Edits to a nanobody against a MazG-like domain protein

The target was the NTP pyrophosphohydrolase MazG-like domain-containing protein from Candidatus Woesearchaeota.

Target sequence: MKHVFESLYELQKKNLQYSAWAKQTSLKQRVEELQSEVAEVMEEVENEQWDKFGDEMGDVFWDCLGVMAKAEQEGHFDSKKVLEHIYQKFTERKPYLLEERHADRDEEKELWHTVKAKQKERALNLR

Starting nanobody (VHH), numbered sequentially along the chain: QVQLQESGGGLVQAGGSLRLSCAASGNTDSILVFGWYRQAPGKEREFVAAIYLDGVTHYADSVKGRFTISRDNAKNTVYLQMNSLKPEDTAVYYCASDINTYWGQGTQVTVSS

Modelled complex:
Amino acid sequence: MKHVFESLYELQKKNLQYSAWAKQTSLKQRVEELQSEVAEVMEEVENEQWDKFGDEMGDVFWDCLGVMAKAEQEGHFDSKKVLEHIYQKFTERKPYLLEERHADRDEEKELWHTVKAKQKERALNLR
Amino acid sequence: QVQLQESGGGLVQAGGSLRLSCAASGNTDSILVFGWYRQAPGKEREFVAAIYLDGVTHYADSVKGRFTISRDNAKNTVYLQMNSLKPEDTAVYYCASDINTYWGQGTQVTVSS
Repeated sequence: MKHVFESLYELQKKNLQYSAWAKQTSLKQRVEELQSEVAEVMEEVENEQWDKFGDEMGDVFWDCLGVMAKAEQEGHFDSKKVLEHIYQKFTERKPYLLEERHADRDEEKELWHTVKAKQKERALNLR
Repeated sequence: QVQLQESGGGLVQAGGSLRLSCAASGNTDSILVFGWYRQAPGKEREFVAAIYLDGVTHYADSVKGRFTISRDNAKNTVYLQMNSLKPEDTAVYYCASDINTYWGQGTQVTVSS
């Protein structure tokens, strides 16, 4: 699994290097395509079309990586830093994952709100 | 691929201190979180402490105020300073990276009364 995730992102970077379509397609157009793929997934869920669901989720994930690769190429962010931030954000909010223990819904809600507030406070106190 | 190697375990009297180290090697440019876990005989592995790349820490309640986790990003090394040790801290201590993706072989800590 881990190797395939990395390989898919590297493939999207090669897409930007070698594909005319990928080079010519704007960031806005890429986001519009992602939006369309999500809508298709919603239709499949509503219609219980589970035979197509895996392929369409794969397409959504591919389009997400494509948007990230394009935005990084344009200098809007560093994808490694974005992913590192998201990983930390959610593992801090879900400490029971680090602890390898179960949490009930009340604890989940409490931790989410409490830690989110601490994260916002920490960000405001940057020097 | 990351390899983790713990050191610093041993025998110590209650109330004493030990400092554990864990050196990471291999593809270490993206270790987001180091963690320490411990397993006493006949018990399930339990979380001890974690430290993120930016220095944010998280501790199990049983060790707060007694243990301090730190990391040296230039050396790809994480440390666990264990003070005020209790017999209940006796366990094999394991280093882990990126929420249990990679594990060391463990180091024995024995606290005698």

All structures and binding outcomes below were computed, and none was measured.

(1) D54→L was predicted to weaken binding relative to the starting design. In CDR2 of the binder, D54 had formed a hydrogen bond with target Q88. With leucine there, the nanobody could not be placed reliably on the target. A leucine side chain cannot form hydrogen bonds, so loss of this polar link was a plausible cause.

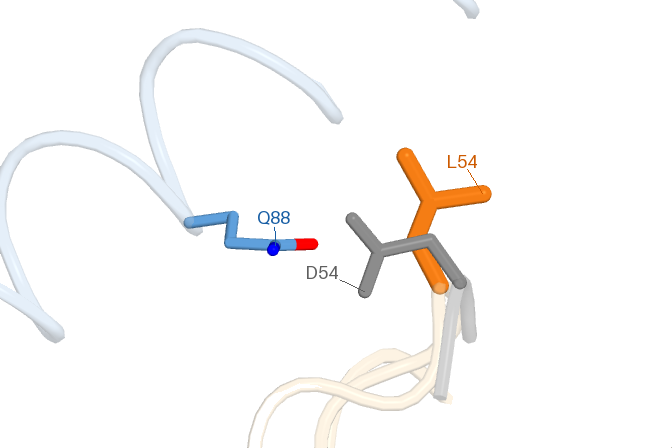
D54→L near target Q88, with the old side chain in gray, the new one in orange and the target in blue. In every panel, a dashed line is a polar contact in that particular model; the text goes by what most predictions agree on, which may be fewer bonds.

(2) L32→E/Y52→L scored below the starting design. Binder L32, in CDR1, had rested against target E84 and Y87, while Y52, in CDR2, had lain against Q88, T91 and E92 and hydrogen-bonded to T91. The candidate's binding arrangement was uncertain. Glutamate may have been repelled by target E84, and leucine lacked tyrosine's ring and hydroxyl, but the two effects could not be separated.

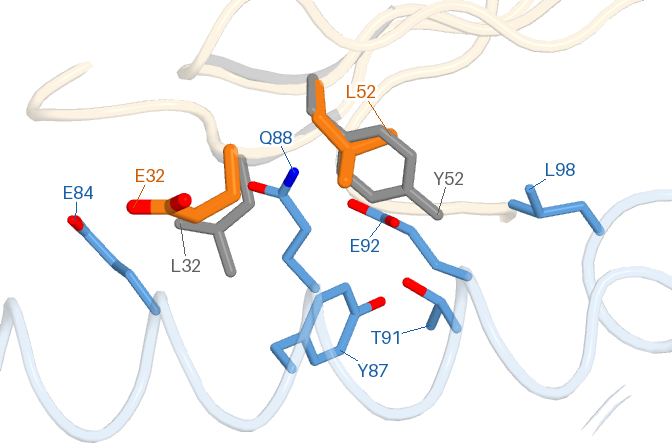
L32→E/Y52→L laid onto the earlier design's pose, with target E84, Y87, Q88, T91, E92 and L98.

(3) Y52→H/D54→N was predicted to impair binding. Both new CDR2 side chains could still form hydrogen bonds, yet no dependable pose emerged. Histidine has a shorter reach than tyrosine, and asparagine lacks aspartate's charge, so either might have disturbed the binder's hold around target Q88 and T91.

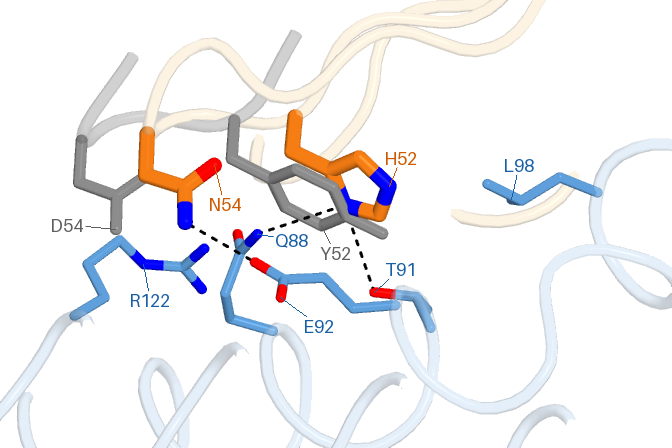
Y52→H/D54→N with target Q88, T91, E92, L98 and R122.

(4) S30→T/Y52→L was predicted to destabilize the complex. Binder S30, in CDR1, had only grazed target K80 and E84, whereas Y52 had lain broadly against the helical surface. The new contacts could not be established. Loss of the tyrosine was the likelier cause, although it was not tested alone, and the starting design remained the running best.

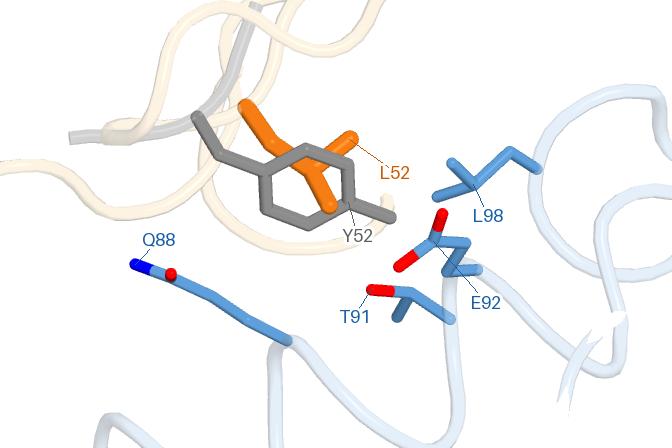
Y52→L with target Q88, T91, E92 and L98.

(5) V33→L/D98→L was predicted to strengthen binding greatly, and the candidate became the running best. In CDR1, binder V33 had touched target Y87, and the longer leucine met target L98 instead. In CDR3, binder position 98 kept its hydrogen bond to target Y87, which ran through the backbone and did not require aspartate. The gain came even though binder Y52 and I99 stopped packing against target T91 and binder Y102 lost its hydrogen bond to target K2. Better hydrophobic fit and removal of a charge near a nonpolar patch were both possible explanations, but neither edit was isolated.

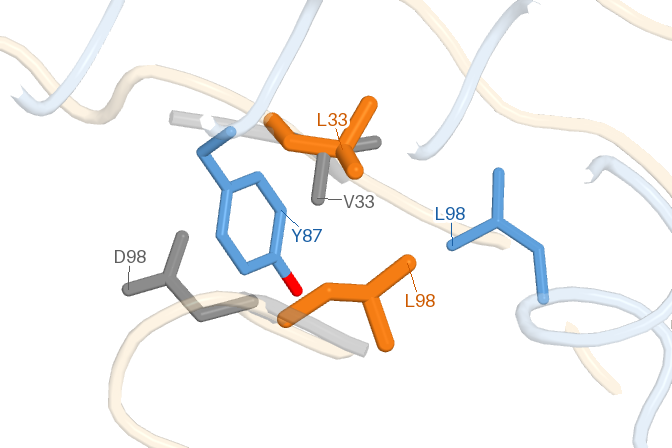
V33→L/D98→L with target Y87 and L98.

(6) L33→W/I99→L scored far below the new running best. Binder W33 still met target L98, and the leucine at CDR3 position 99 still met target Y87. The contacts therefore did not explain the drop, though tryptophan may have been too bulky for the space leucine had filled.

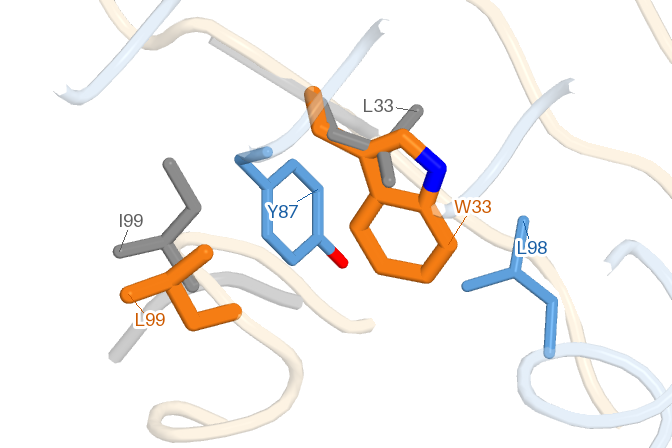
L33→W/I99→L with target Y87 and L98.

(7) L32→D/V56→D was predicted to be severely damaging. Binder L32 had lain against target E84 and Y87, and V56, in CDR2, against target E92 and R122. No trustworthy pose was obtained for the candidate. Each edit replaced a nonpolar side chain with an acid beside a target glutamate, suggesting repulsion and lost packing that the nearby R122 did not offset.

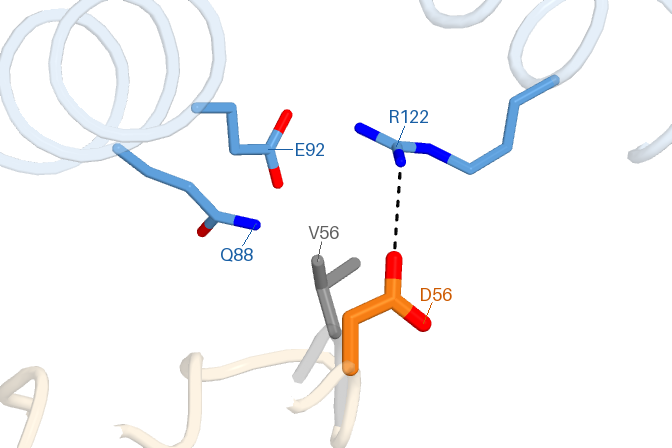
V56→D with target Q88, E92 and R122.

(8) D29→E/I99→T was predicted to be tolerated, with about the same outcome as the running best. Either acid at binder position 29, in CDR1, only brushed target K80, and threonine preserved the contact that binder I99 had made with target Y87. The edits were not carried forward.

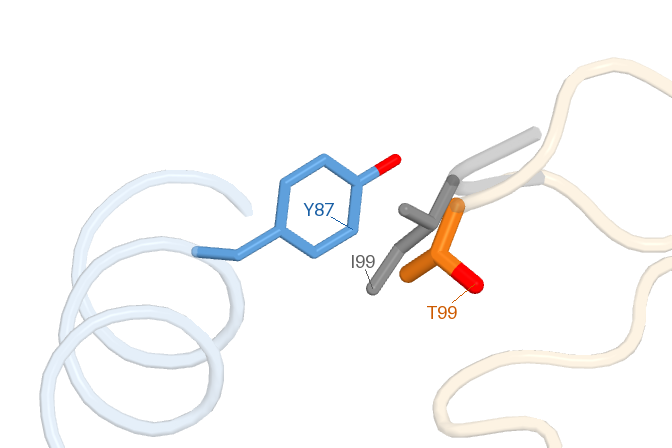
I99→T with target Y87.

(9) I99→T alone left predicted binding essentially unchanged and was not kept. The smaller, more polar side chain again rested against target Y87, suggesting that this binder position did not need isoleucine's full hydrophobic surface.

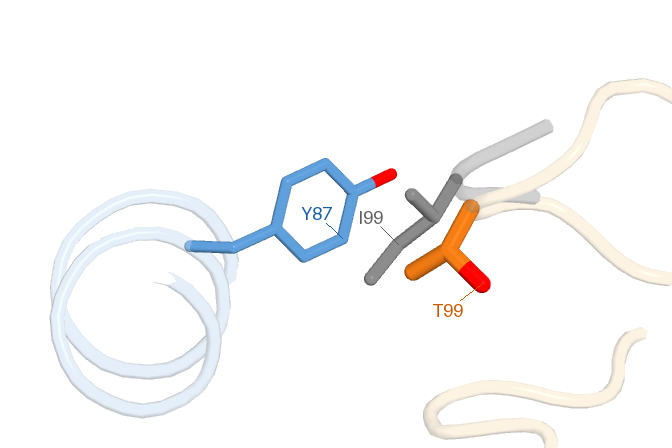
I99→T, made on its own, with target Y87.

(10) I99→E was predicted to improve binding and was adopted into the running best. Binder E99 stayed against target Y87 and added a backbone hydrogen bond to it. Binder L33 also came into contact with Y87, and binder Y52 gained a hydrogen bond to the backbone of target E92. Because the carboxylate formed no salt bridge, the benefit may have come from a small adjustment in how the loops sat on the target.

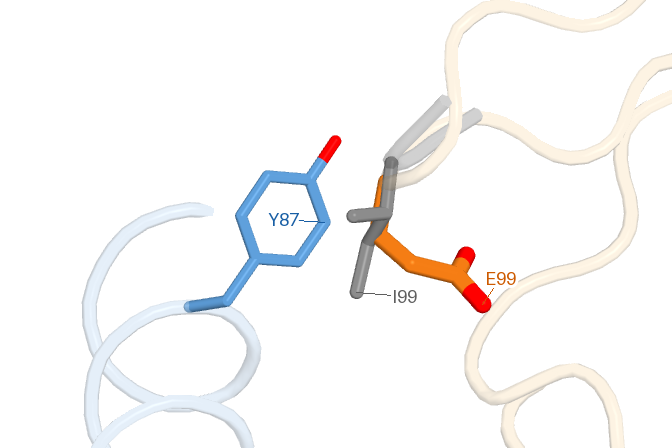
I99→E with target Y87.

(11) S30→D scored level with the running best and was set aside. Neither serine nor aspartate at this CDR1 position engaged the target consistently, so the added charge apparently had little to act on.

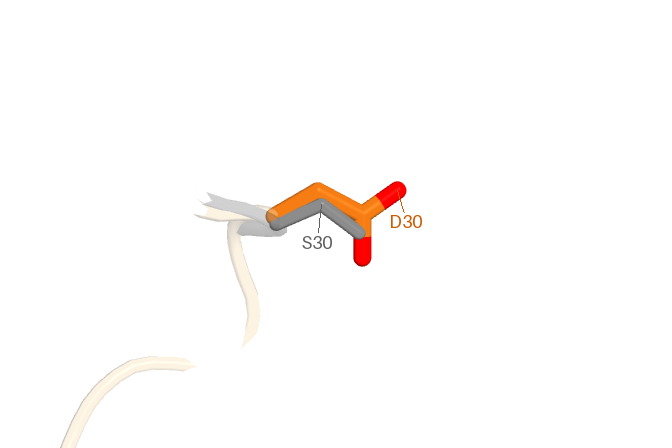
S30→D, with no target residue close enough to be drawn.

(12) L53→R/T101→D was predicted to stabilize the complex, and both edits entered the running best. Neither original binder residue had made a lasting contact with the target. R53, in CDR2, formed a salt bridge with target E84, although it also lay near the positive charge of target K80. D101, in CDR3, only skimmed target K2, and binder L33 lost its contact with target Y87. The salt bridge was the most evident source of the gain, but the pairing left this unproven.

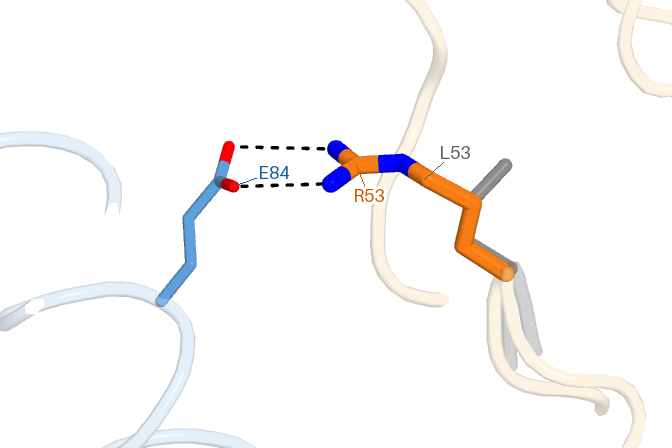
L53→R with target E84.

(13) Y52→N/E99→Y was predicted to weaken binding sharply. Binder N52 hydrogen-bonded to target E92 but gave up the tyrosine's packing against Q88 and E92 and its bond to T91. Binder Y99 spread across target E84 and Y87, while binder L32 lost Y87. Binder D29, which formed a salt bridge with target K80 in the running best, lost that interaction as well. New salt bridges from binder D54 to target R122 and from binder D101 to target K2 evidently did not compensate. Either the smaller residue at 52 or the bulkier one at 99 could have shifted the interface.

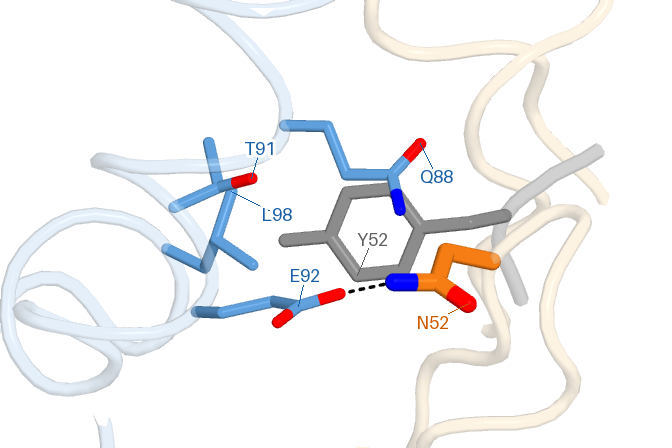
Y52→N with target Q88, T91, E92 and L98.

(14) L32→M/N100→I scored well below the running best. Binder M32 kept target E84 but touched Q88 in place of Y87. In CDR3, I100 retained the backbone hydrogen bond that N100 had made to target K2. Binder L98 lost its backbone bond to target Y87, and binder D29 exchanged its packing and salt bridge with target K80 for a backbone hydrogen bond. A looser hold on Y87 may have underlain the drop, though neither edit could be singled out.

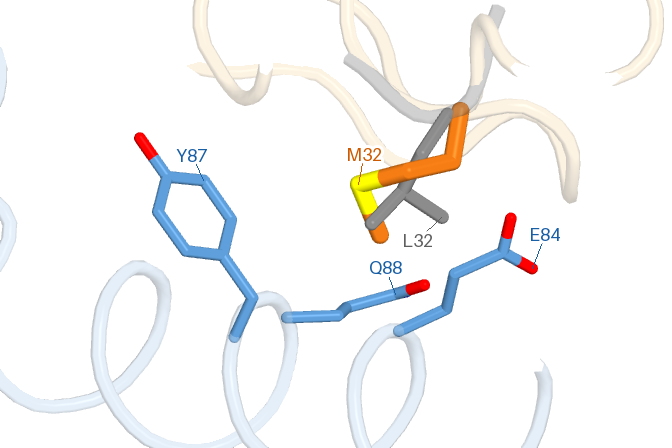
L32→M with target E84, Y87 and Q88.

(15) V56→I was predicted to be neutral and was not retained. Like valine, isoleucine sat against target E92 and R122. The extra carbon seemed to fit in this CDR2 position without adding useful contact.

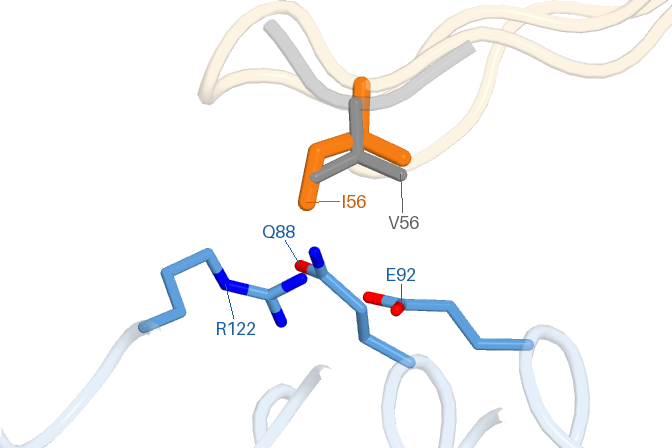
V56→I with target Q88, E92 and R122.

(16) V56→I/E99→D made no clear difference to predicted binding, and the running best stood. Binder I56 now touched only target R122, and the shorter acid at binder position 99 remained against target Y87. Binder L33 regained Y87, while binder D29 stopped packing against target K80 and binder R53 moved away from that lysine's charge. These small gains and losses may have balanced out.

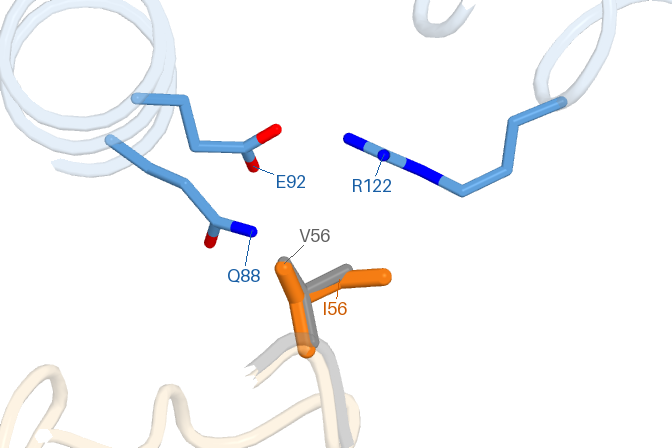
V56→I, from the paired candidate, with target Q88, E92 and R122.

(17) D29→E/R53→P was predicted to impair binding substantially. Binder E29 made only a glancing contact with target K80, where D29 had formed a salt bridge. Binder P53 lost the salt bridge to target E84 and merely brushed Q88. Binder L98 also lost its backbone bond to target Y87, and renewed packing of binder L33 on Y87 and of Y52 on T91 did not make up the deficit. Proline, which removes the charge and restricts the backbone, was a likely contributor. D29→E had been tolerated in candidate 8, but the K80 salt bridge had not then existed, so it too may have mattered.

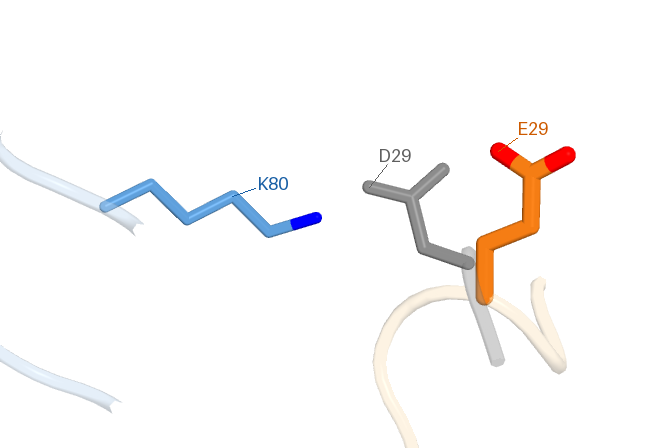
D29→E with target K80.

Candidate 12 was the best design overall, carrying V33→L/L53→R/D98→L/I99→E/T101→D. It was predicted to bind far more strongly than the starting design, and its interface was modelled with confidence.

Final sequence: QVQLQESGGGLVQAGGSLRLSCAASGNTDSILLFGWYRQAPGKEREFVAAIYRDGVTHYADSVKGRFTISRDNAKNTVYLQMNSLKPEDTAVYYCASLENDYWGQGTQVTVSS

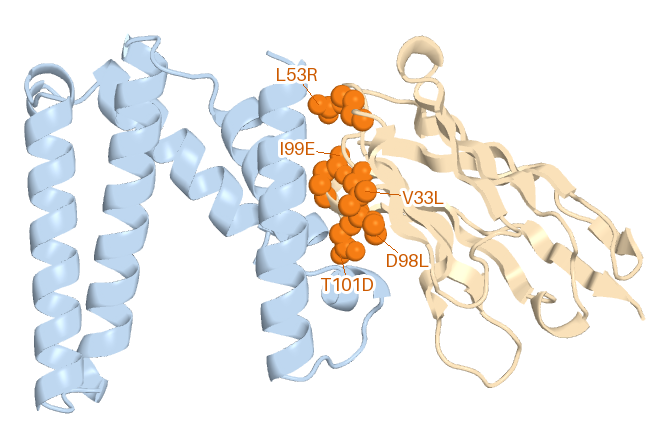
The final complex, with the target in pale blue, the binder in pale orange and the side chains that differ from the start as orange spheres.

The predictions favored a binder that covered the target's helical surface around Y87 and L98 with medium-sized nonpolar side chains and met the neighboring residues with polar ones. Leucine was favored at binder position 32, against target E84 and Y87, and as a pair at 33 and 98, which met target L98 and Y87 respectively. Binder position 99, also against Y87, did best with glutamate or aspartate. In CDR2, the preferred set was tyrosine at 52 across target Q88, T91 and E92, arginine at 53 for E84, aspartate at 54 for Q88, and valine or isoleucine at 56 near R122. Binder D29 paired with target K80, and the backbone of binder N100 bonded to target K2. Binder Y37, R45, F47 and H58 engaged target P95, L98, E99 and E100 but were never edited, so their preferences remained untested.

The predictions argued against leucine at binder position 54. On the weaker evidence of paired edits, they also disfavored replacing binder Y52 or L32, placing an acid at 56, introducing large aromatics at 33 or 99, and putting proline at 53.